Edits to a nanobody designed against an archaeal MPN domain-containing protein

The target is an MPN domain-containing protein from Archaea: MSWKIKKNVLDSILAFSKSFYPNEFSALLFCDLDTHVIKDIYFLPGTYSNDHSAYLRLDLAPMSLSLVGSIHSHPTGKGKPSLADLNFFSSKDINIITYFPFCLDCYECYNSKGEKISLEIVD

The starting nanobody, numbered sequentially and not by an antibody scheme, is: QVQLVESGGGLVQAEGSLRLSCLVSGDSFIFYELGWYRQAPGKQREFVARIGAAGSTDYADSVRGRFTISKDNSKKTLYLQMGSLQPEDTAVYYCRLSSVEEYWGQGTQVTVSS

Modelled complex:
Amino acid sequence: MSWKIKKNVLDSILAFSKSFYPNEFSALLFCDLDTHVIKDIYFLPGTYSNDHSAYLRLDLAPMSLSLVGSIHSHPTGKGKPSLADLNFFSSKDINIITYFPFCLDCYECYNSKGEKISLEIVD
Amino acid sequence: QVQLVESGGGLVQAEGSLRLSCLVSGDSFIFYELGWYRQAPGKQREFVARIGAAGSTDYADSVRGRFTISKDNSKKTLYLQMGSLQPEDTAVYYCRLSSVEEYWGQGTQVTVSS
Repeated sequence: MSWKIKKNVLDSILAFSKSFYPNEFSALLFCDLDTHVIKDIYFLPGTYSNDHSAYLRLDLAPMSLSLVGSIHSHPTGKGKPSLADLNFFSSKDINIITYFPFCLDCYECYNSKGEKISLEIVD
Repeated sequence: QVQLVESGGGLVQAEGSLRLSCLVSGDSFIFYELGWYRQAPGKQREFVARIGAAGSTDYADSVRGRFTISKDNSKKTLYLQMGSLQPEDTAVYYCRLSSVEEYWGQGTQVTVSS
């Protein structure tokens, strides 16, 4: 089963990755619980560690959103995950790596096992 | 340091409209979730609307369909367009930026007369 992502979200993570270059951009991915469409992100500043749960501020309203994944950018190389990336992916259902030069197709998606998965872009 | 400054409040008649603005100082405005809250006299501060980094929006049921949250990344400004205002919308409105820490503005008064 492929994951679905809103076009504006994909465009945003590519633009944010480009804006953050040459530094790594990192964020968490949130989906609509009913449709399983990724519709927003939560930025992780460089001071975040692997224990990021303490930094989530999702208390603004009753939410139909669920944390499902991660995105981070590769300033160098392509979308191939490092060993550290694979360890981080293991707790997330979908993981996106964007990579320089952050063109429209400059990303790869992985499941929790580090296997490539498809990502369907929806409006 | 992040600072938030609200403006655009005032007195308006029922069924009227207002547009609130929140100017956000500091770098990285585009990466953060932003929101509006309000507090009426003698009541707890309540959620009004939020806009995520990628533009997803959520609204309290009491304002859905009447209020619109938006932002302009180039101006580092968050907006709340309020329509069909009712006396029950009278409150101090606060903008909020959520990151590792949360930041609040000082608020702007909105008063809706019958």

All structures and effects on binding described here are computational predictions, with none measured by experiment.

Trial 1 makes G52P in CDR2 and S98N in CDR3 of the binder. In the starting design, G52 grazes target D40 and S98 grazes target Y42. The result is a predicted loss, and the starting design remains the incumbent. The variant has no reliable placement on the target, so its contacts cannot be read. Proline restricts the backbone far more than glycine and may distort CDR2, although the asparagine could also contribute.

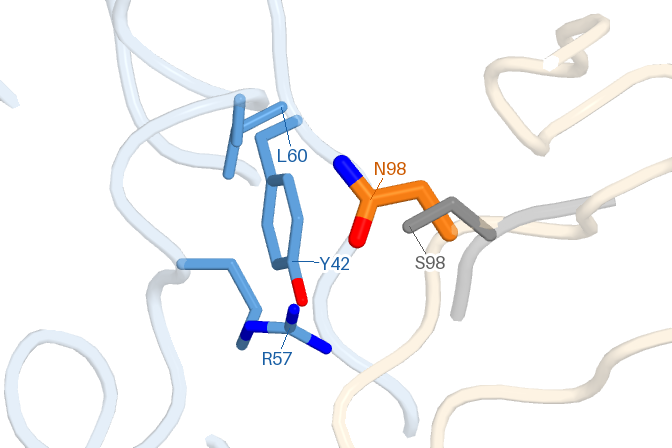
S98N is shown near target Y42, R57 and L60, with the old side chain in gray, the new one in orange and target residues in blue. Throughout, dashed lines are the polar contacts of just the one model drawn; the text goes by what most predictions agree on, which may be fewer bonds.

Trial 2 pairs D58E in CDR2 with V100D in CDR3. Binder D58 has marginal contact with target M63, while V100 rests against target P45 and Y55. The variant scores about level with the incumbent and is not carried forward. E58 skims target P62, M63 and S64, and D100 only brushes target P45 and R57. The valine's packing appears dispensable, unless the edits offset each other.

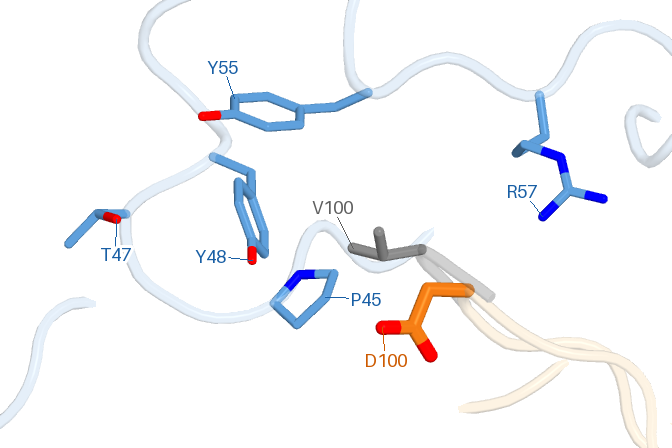
V100D is shown with target P45, T47, Y48, Y55 and R57.

In trial 3, F31S and Y32S replace neighboring aromatic residues in CDR1. F31 sits among target F16, F20, F25 and F43, and Y32 also leans on F43. A large predicted loss follows, with no dependable bound arrangement. Small, polar serines probably cannot cover this phenylalanine-rich surface, though the trial does not separate the contribution of each ring.

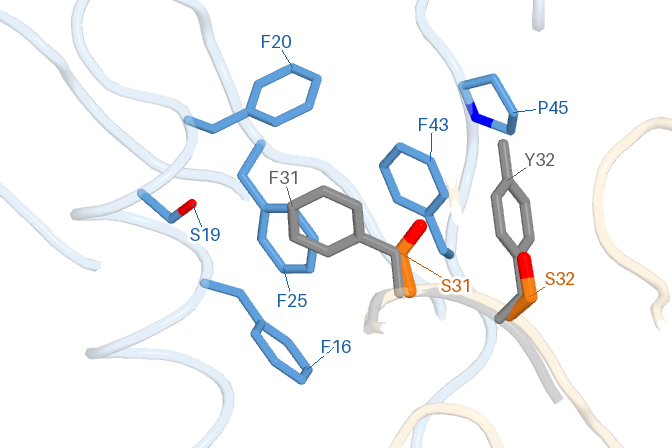
F31S and Y32S are overlaid on the earlier pose, with target F16, F20, F25 and F43.

Trial 4 combines E33A in CDR1 with E102P in CDR3. E33 lies against target L60, whereas E102 has no persistent contact with the target. This variant scores above the incumbent and replaces it, so both edits carry forward. A33 touches L60 only lightly, but binder G55 gains a backbone hydrogen bond to target D40, and binder D58 settles against target M63. Binder F31 gives up its packing with target F25, as does V100 with target P45 and Y55. Removing a carboxylate from beside a leucine plausibly helps, but an indirect effect of proline on the shape of CDR3 is also possible.

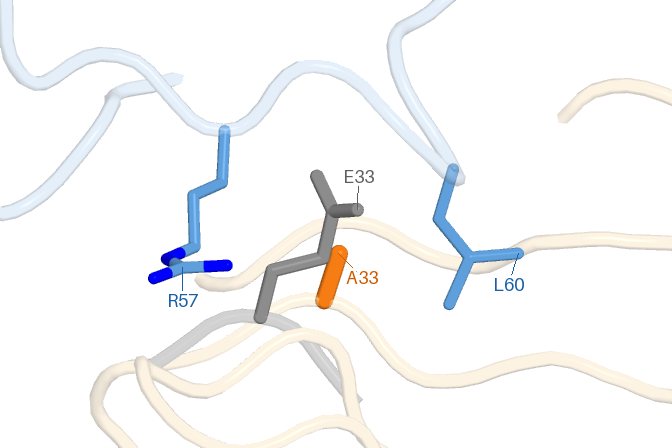
E33A is shown with target R57 and L60.

Trial 5 introduces A54K in CDR2 and S98G in CDR3. Binder A54 forms backbone hydrogen bonds to target N8 and D40 and fits against V9 and D40, while binder S98 now contacts target L60. The pair scores far below the incumbent, and its position on the target is uncertain. Lysine may be too long for the space that alanine occupies, and glycine may both remove a contact and loosen CDR3.

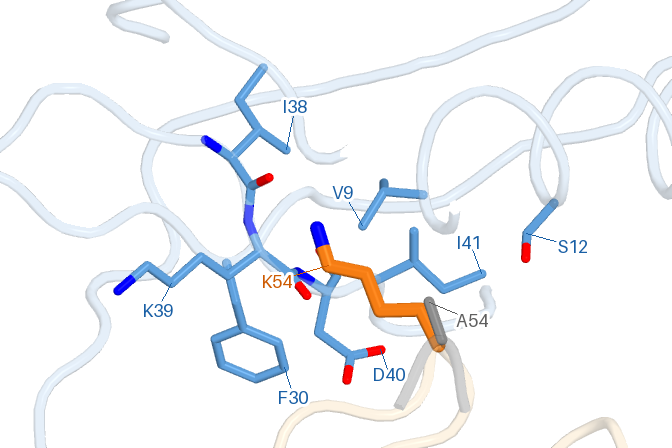
A54K is overlaid on the earlier pose, near target V9, S12, K39, D40 and I41.

Trial 6 makes G35V in CDR1 and R50Y in CDR2. G35 lies just within reach of target L60. R50 hydrogen bonds to the backbone of that leucine and runs along target L60, A61 and P62. The edits give a predicted loss. V35 holds no stable contact, and Y50 leaves the loop to graze target F30 and I41. Binder P102 now packs with target R57, but binder R96 also approaches that like charge. Lost loop contacts and electrostatic repulsion are both plausible causes.

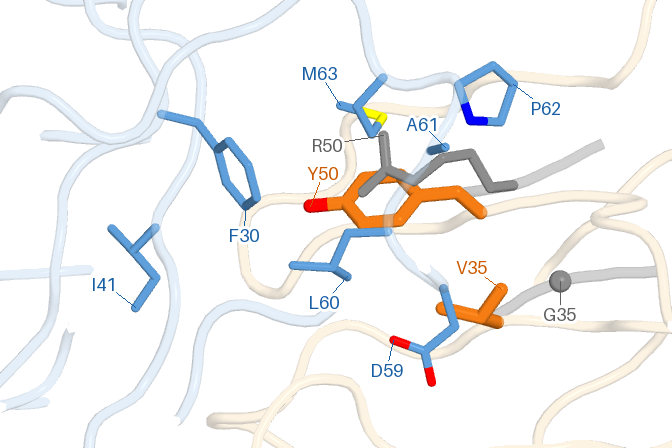
R50Y and G35V are shown with target F30, I41 and the loop from D59 to M63.

Trial 7 combines Y32S with G52S. In the incumbent, Y32 rests on target F43 and G52 has slight contact with target D40. The predicted loss is large. S32 retains little contact with F43, while D40 gains a hydrogen bond from S52 and a salt bridge with binder R50. Meanwhile, binder I30 loses its packing with target F16, and A53 loses its backbone bond to target D40 and its contact with I41. The added polar interactions apparently cannot make up for disturbed hydrophobic packing.

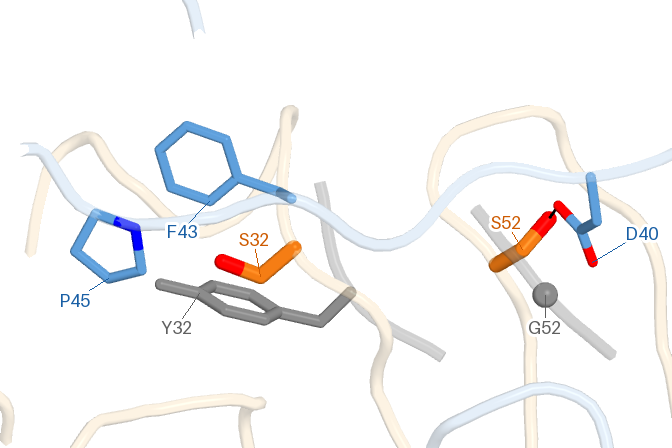
Y32S and G52S are shown with target D40, F43 and P45.

In trial 8, the edits are G55S in CDR2 and S98R in CDR3. G55 makes a backbone hydrogen bond to target D40, and S98 sits against target L60. The variant scores far below the incumbent. R98 forms a salt bridge with target D59 and binder V100 picks up target Y48, but S55 merely brushes D40 and binder D58 no longer packs against target M63. Glycine may permit a turn that serine strains, and the new charge pair may be a poor exchange for contact with L60.

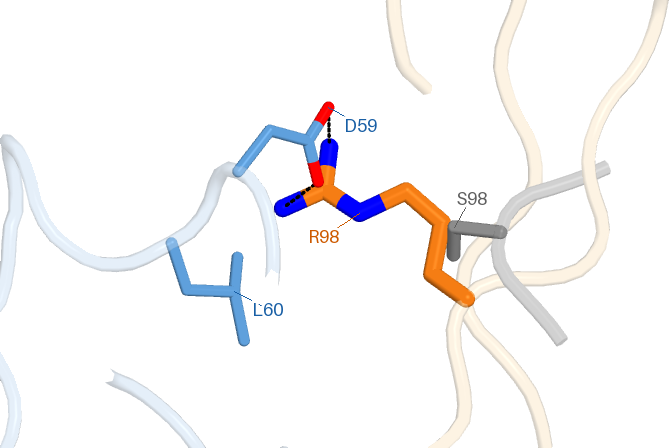
S98R is shown with target D59 and L60.

Trial 9 pairs D58R with V100Y. Binder D58 lies against target M63 and hydrogen bonds to its backbone, while V100 only skims target R57. The outcome is a large predicted loss, and no trustworthy pose emerges. An arginine side chain cannot accept a hydrogen bond as aspartate does, and tyrosine adds bulk, but without contacts either explanation is tentative.

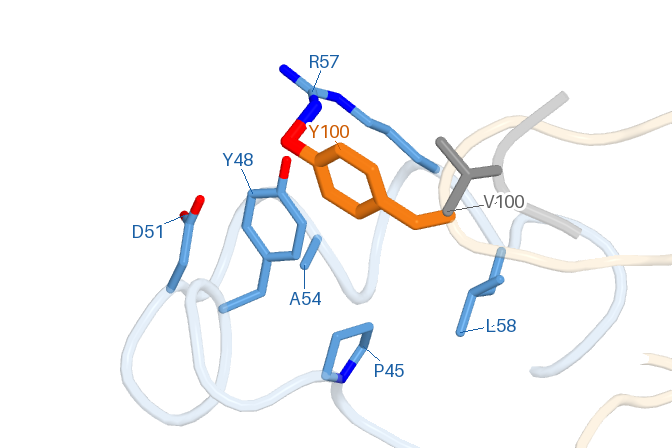
V100Y is shown with target P45, Y48, D51, A54, R57 and L58.

Trial 10 makes D58L and V100D, starting from the same contacts with target M63 and R57. This combination scores below the incumbent. Binder L58 packs with target P62 and M63 but lacks the hydrogen bond. D100 contacts and hydrogen bonds to target T47 and Y48. Binder R50 and S56 gain packing with target D59 and K39, respectively, while binder A54 loses target V9. Because V100D is part of the neutral pair in trial 2, losing the carboxylate at binder position 58 is the likelier cost, although the background differs.

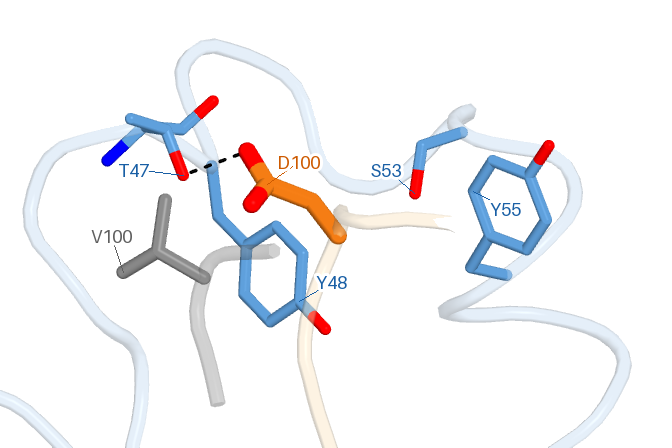
V100D is shown with the earlier binder overlaid on the new pose, near target T47, Y48, S53 and Y55.

Trial 11 introduces F31L in CDR1 and A53F in CDR2. F31 contacts target F16, F20 and F43, and A53 rests on target I41 while making a backbone hydrogen bond to D40. A predicted loss results. L31 keeps the same partners, and F53 keeps its own while also reaching target S12 and F16. The binder shifts, however: A33 meets target Y42, I30 loses target F16, and A54 loses its bond to target N8 and its packing with V9. The larger residue at position 53 may displace its neighbors, or leucine may fit the aromatic patch less well.

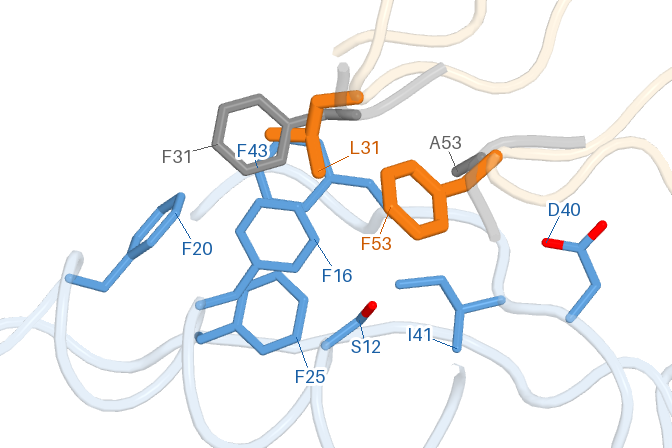
F31L and A53F are shown with target S12, F16, F20, D40, I41 and F43.

Trial 12 makes G52D and S98D, where the glycine lightly touches target D40 and the serine abuts target L60. The variant scores far below the incumbent and cannot be placed with confidence. Repulsion is a reasonable inference, since the new carboxylates would lie near target D40 and D59. Crowding at position 52 could also matter.

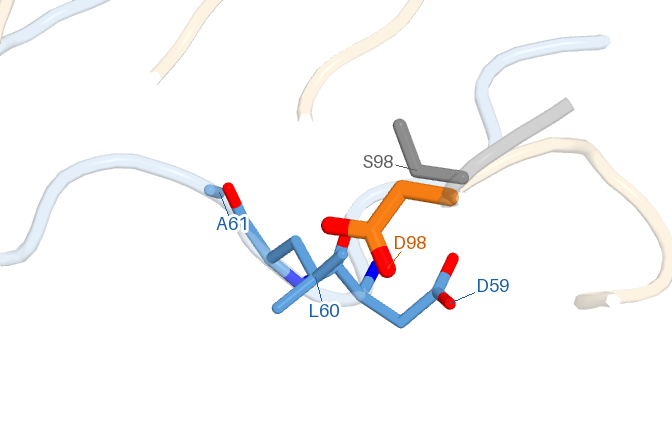
S98D is overlaid on the earlier pose, with target D59, L60 and A61.

In trial 13, R50M accompanies V100E. R50 spans target L60 to P62 and bonds to the L60 backbone, while V100 grazes target R57. Together they bring a predicted loss. M50 still lies against L60 and P62, but without the hydrogen bond or the A61 contact. E100 makes only glancing contact with target Y55 and R57, and binder A53 loses its packing with target I41. Methionine seems to mimic the aliphatic stem of arginine while lacking its useful polar tip.

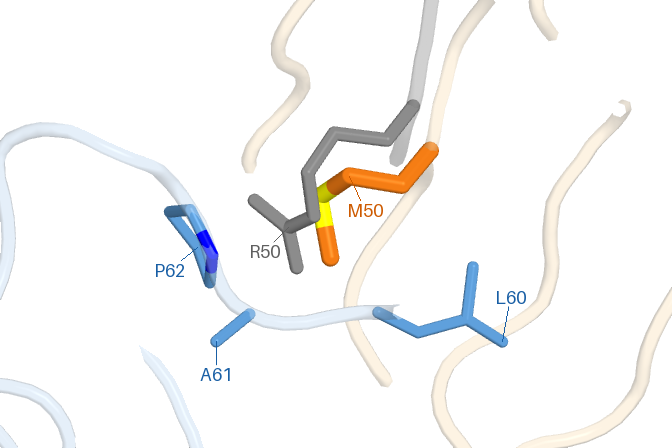
R50M is shown with target L60, A61 and P62.

Trial 14 pairs S28D in CDR1 with S99N in CDR3. S28 has no lasting target contact, and S99 only brushes target R57. The result is a large predicted gain, and the variant becomes the incumbent with both edits. D28 also lacks a stable contact, whereas N99 packs against target Y42 and makes a backbone hydrogen bond to target D59. Binder A33 closes onto target L60, R50 adds a hydrogen bond to the backbone of target A61, and D58 adds one to target S64. Asparagine probably helps seat the binder along this loop, though a contribution from S28D cannot be excluded.

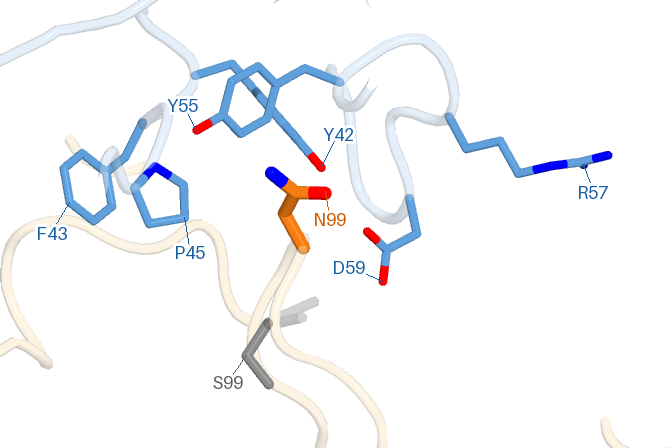
S99N is shown with target Y42, F43, P45, Y55, R57 and D59.

Trial 15 introduces F31R and G52N. F31 now nestles among target F16, S19, F20 and F43, and G52 remains at the edge of target D40. The pair scores far below the incumbent, with no credible binding geometry. Arginine would bring a charge into a largely nonpolar patch, and asparagine may crowd CDR2. Either could account for the result.

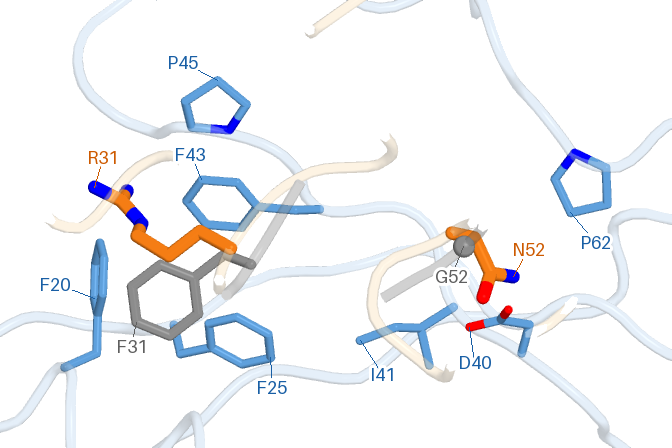
F31R and G52N are overlaid on the earlier pose, near target F20, F25, D40, I41 and F43.

Trial 16 combines D58E with N99A. Binder D58 contacts target M63 and hydrogen bonds to its backbone and to S64, while binder N99 engages target Y42 and D59. The edits produce a large predicted loss. E58 preserves the aspartate's interactions, but A99 only skims target L58 and L60. Binder A33, Y37 and R50 all lose their packing with L60, although V100 gains target Y48. Since D58E also belongs to the neutral pair in trial 2, removal of the asparagine is the more likely cause.

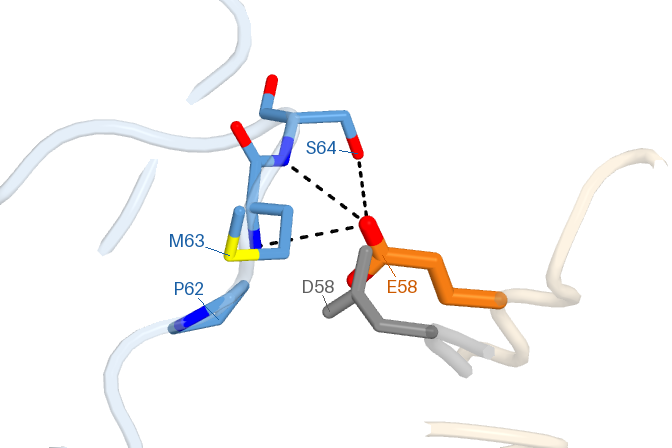
D58E is shown with target P62, M63 and S64.

The best design is the variant from trial 14, which carries S28D, E33A, S99N and E102P. It scores far above the starting design, and its interface is predicted with confidence.

Its sequence is: QVQLVESGGGLVQAEGSLRLSCLVSGDDFIFYALGWYRQAPGKQREFVARIGAAGSTDYADSVRGRFTISKDNSKKTLYLQMGSLQPEDTAVYYCRLSNVEPYWGQGTQVTVSS

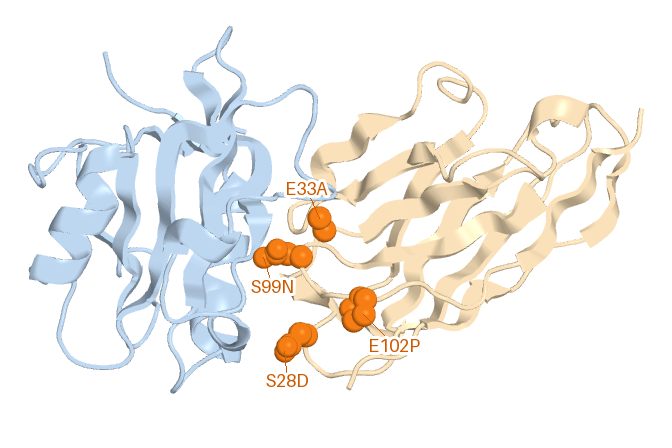
The final complex is shown with the target in pale blue, the binder in pale orange and side chains that differ from the start as orange spheres.

The predictions favor a binder that covers the target's aromatic patch and fits closely around target D40. Binder I30, F31 and Y32 supply hydrophobic and aromatic side chains for the surface formed by target F16, F20 and F43. In CDR2, small residues are favored from G52 to S56, where the alanines fit against target V9, F16 and I41, and binder positions 54 to 56 make backbone hydrogen bonds to D40. Every variant that replaces G52 is a predicted loss, although each carries a second edit.

Along the target loop from D59 to S64, the predictions favor arginine at binder position 50 to bond with the backbone, a carboxylate at 58 for target M63 and S64, and serine at 98 with asparagine at 99 for target Y42, D59 and L60. Binder A33 and the framework residues Y37 and F47 surround L60, while binder R96 pairs with target D59. Binder position 100 appears less important. As far as paired edits allow a conclusion, the changes to avoid are small polar or charged residues facing the aromatic patch, added bulk in the CDR2 turn, acidic residues at binder positions 52 and 98, and new salt bridges that come at the expense of existing packing and backbone hydrogen bonds.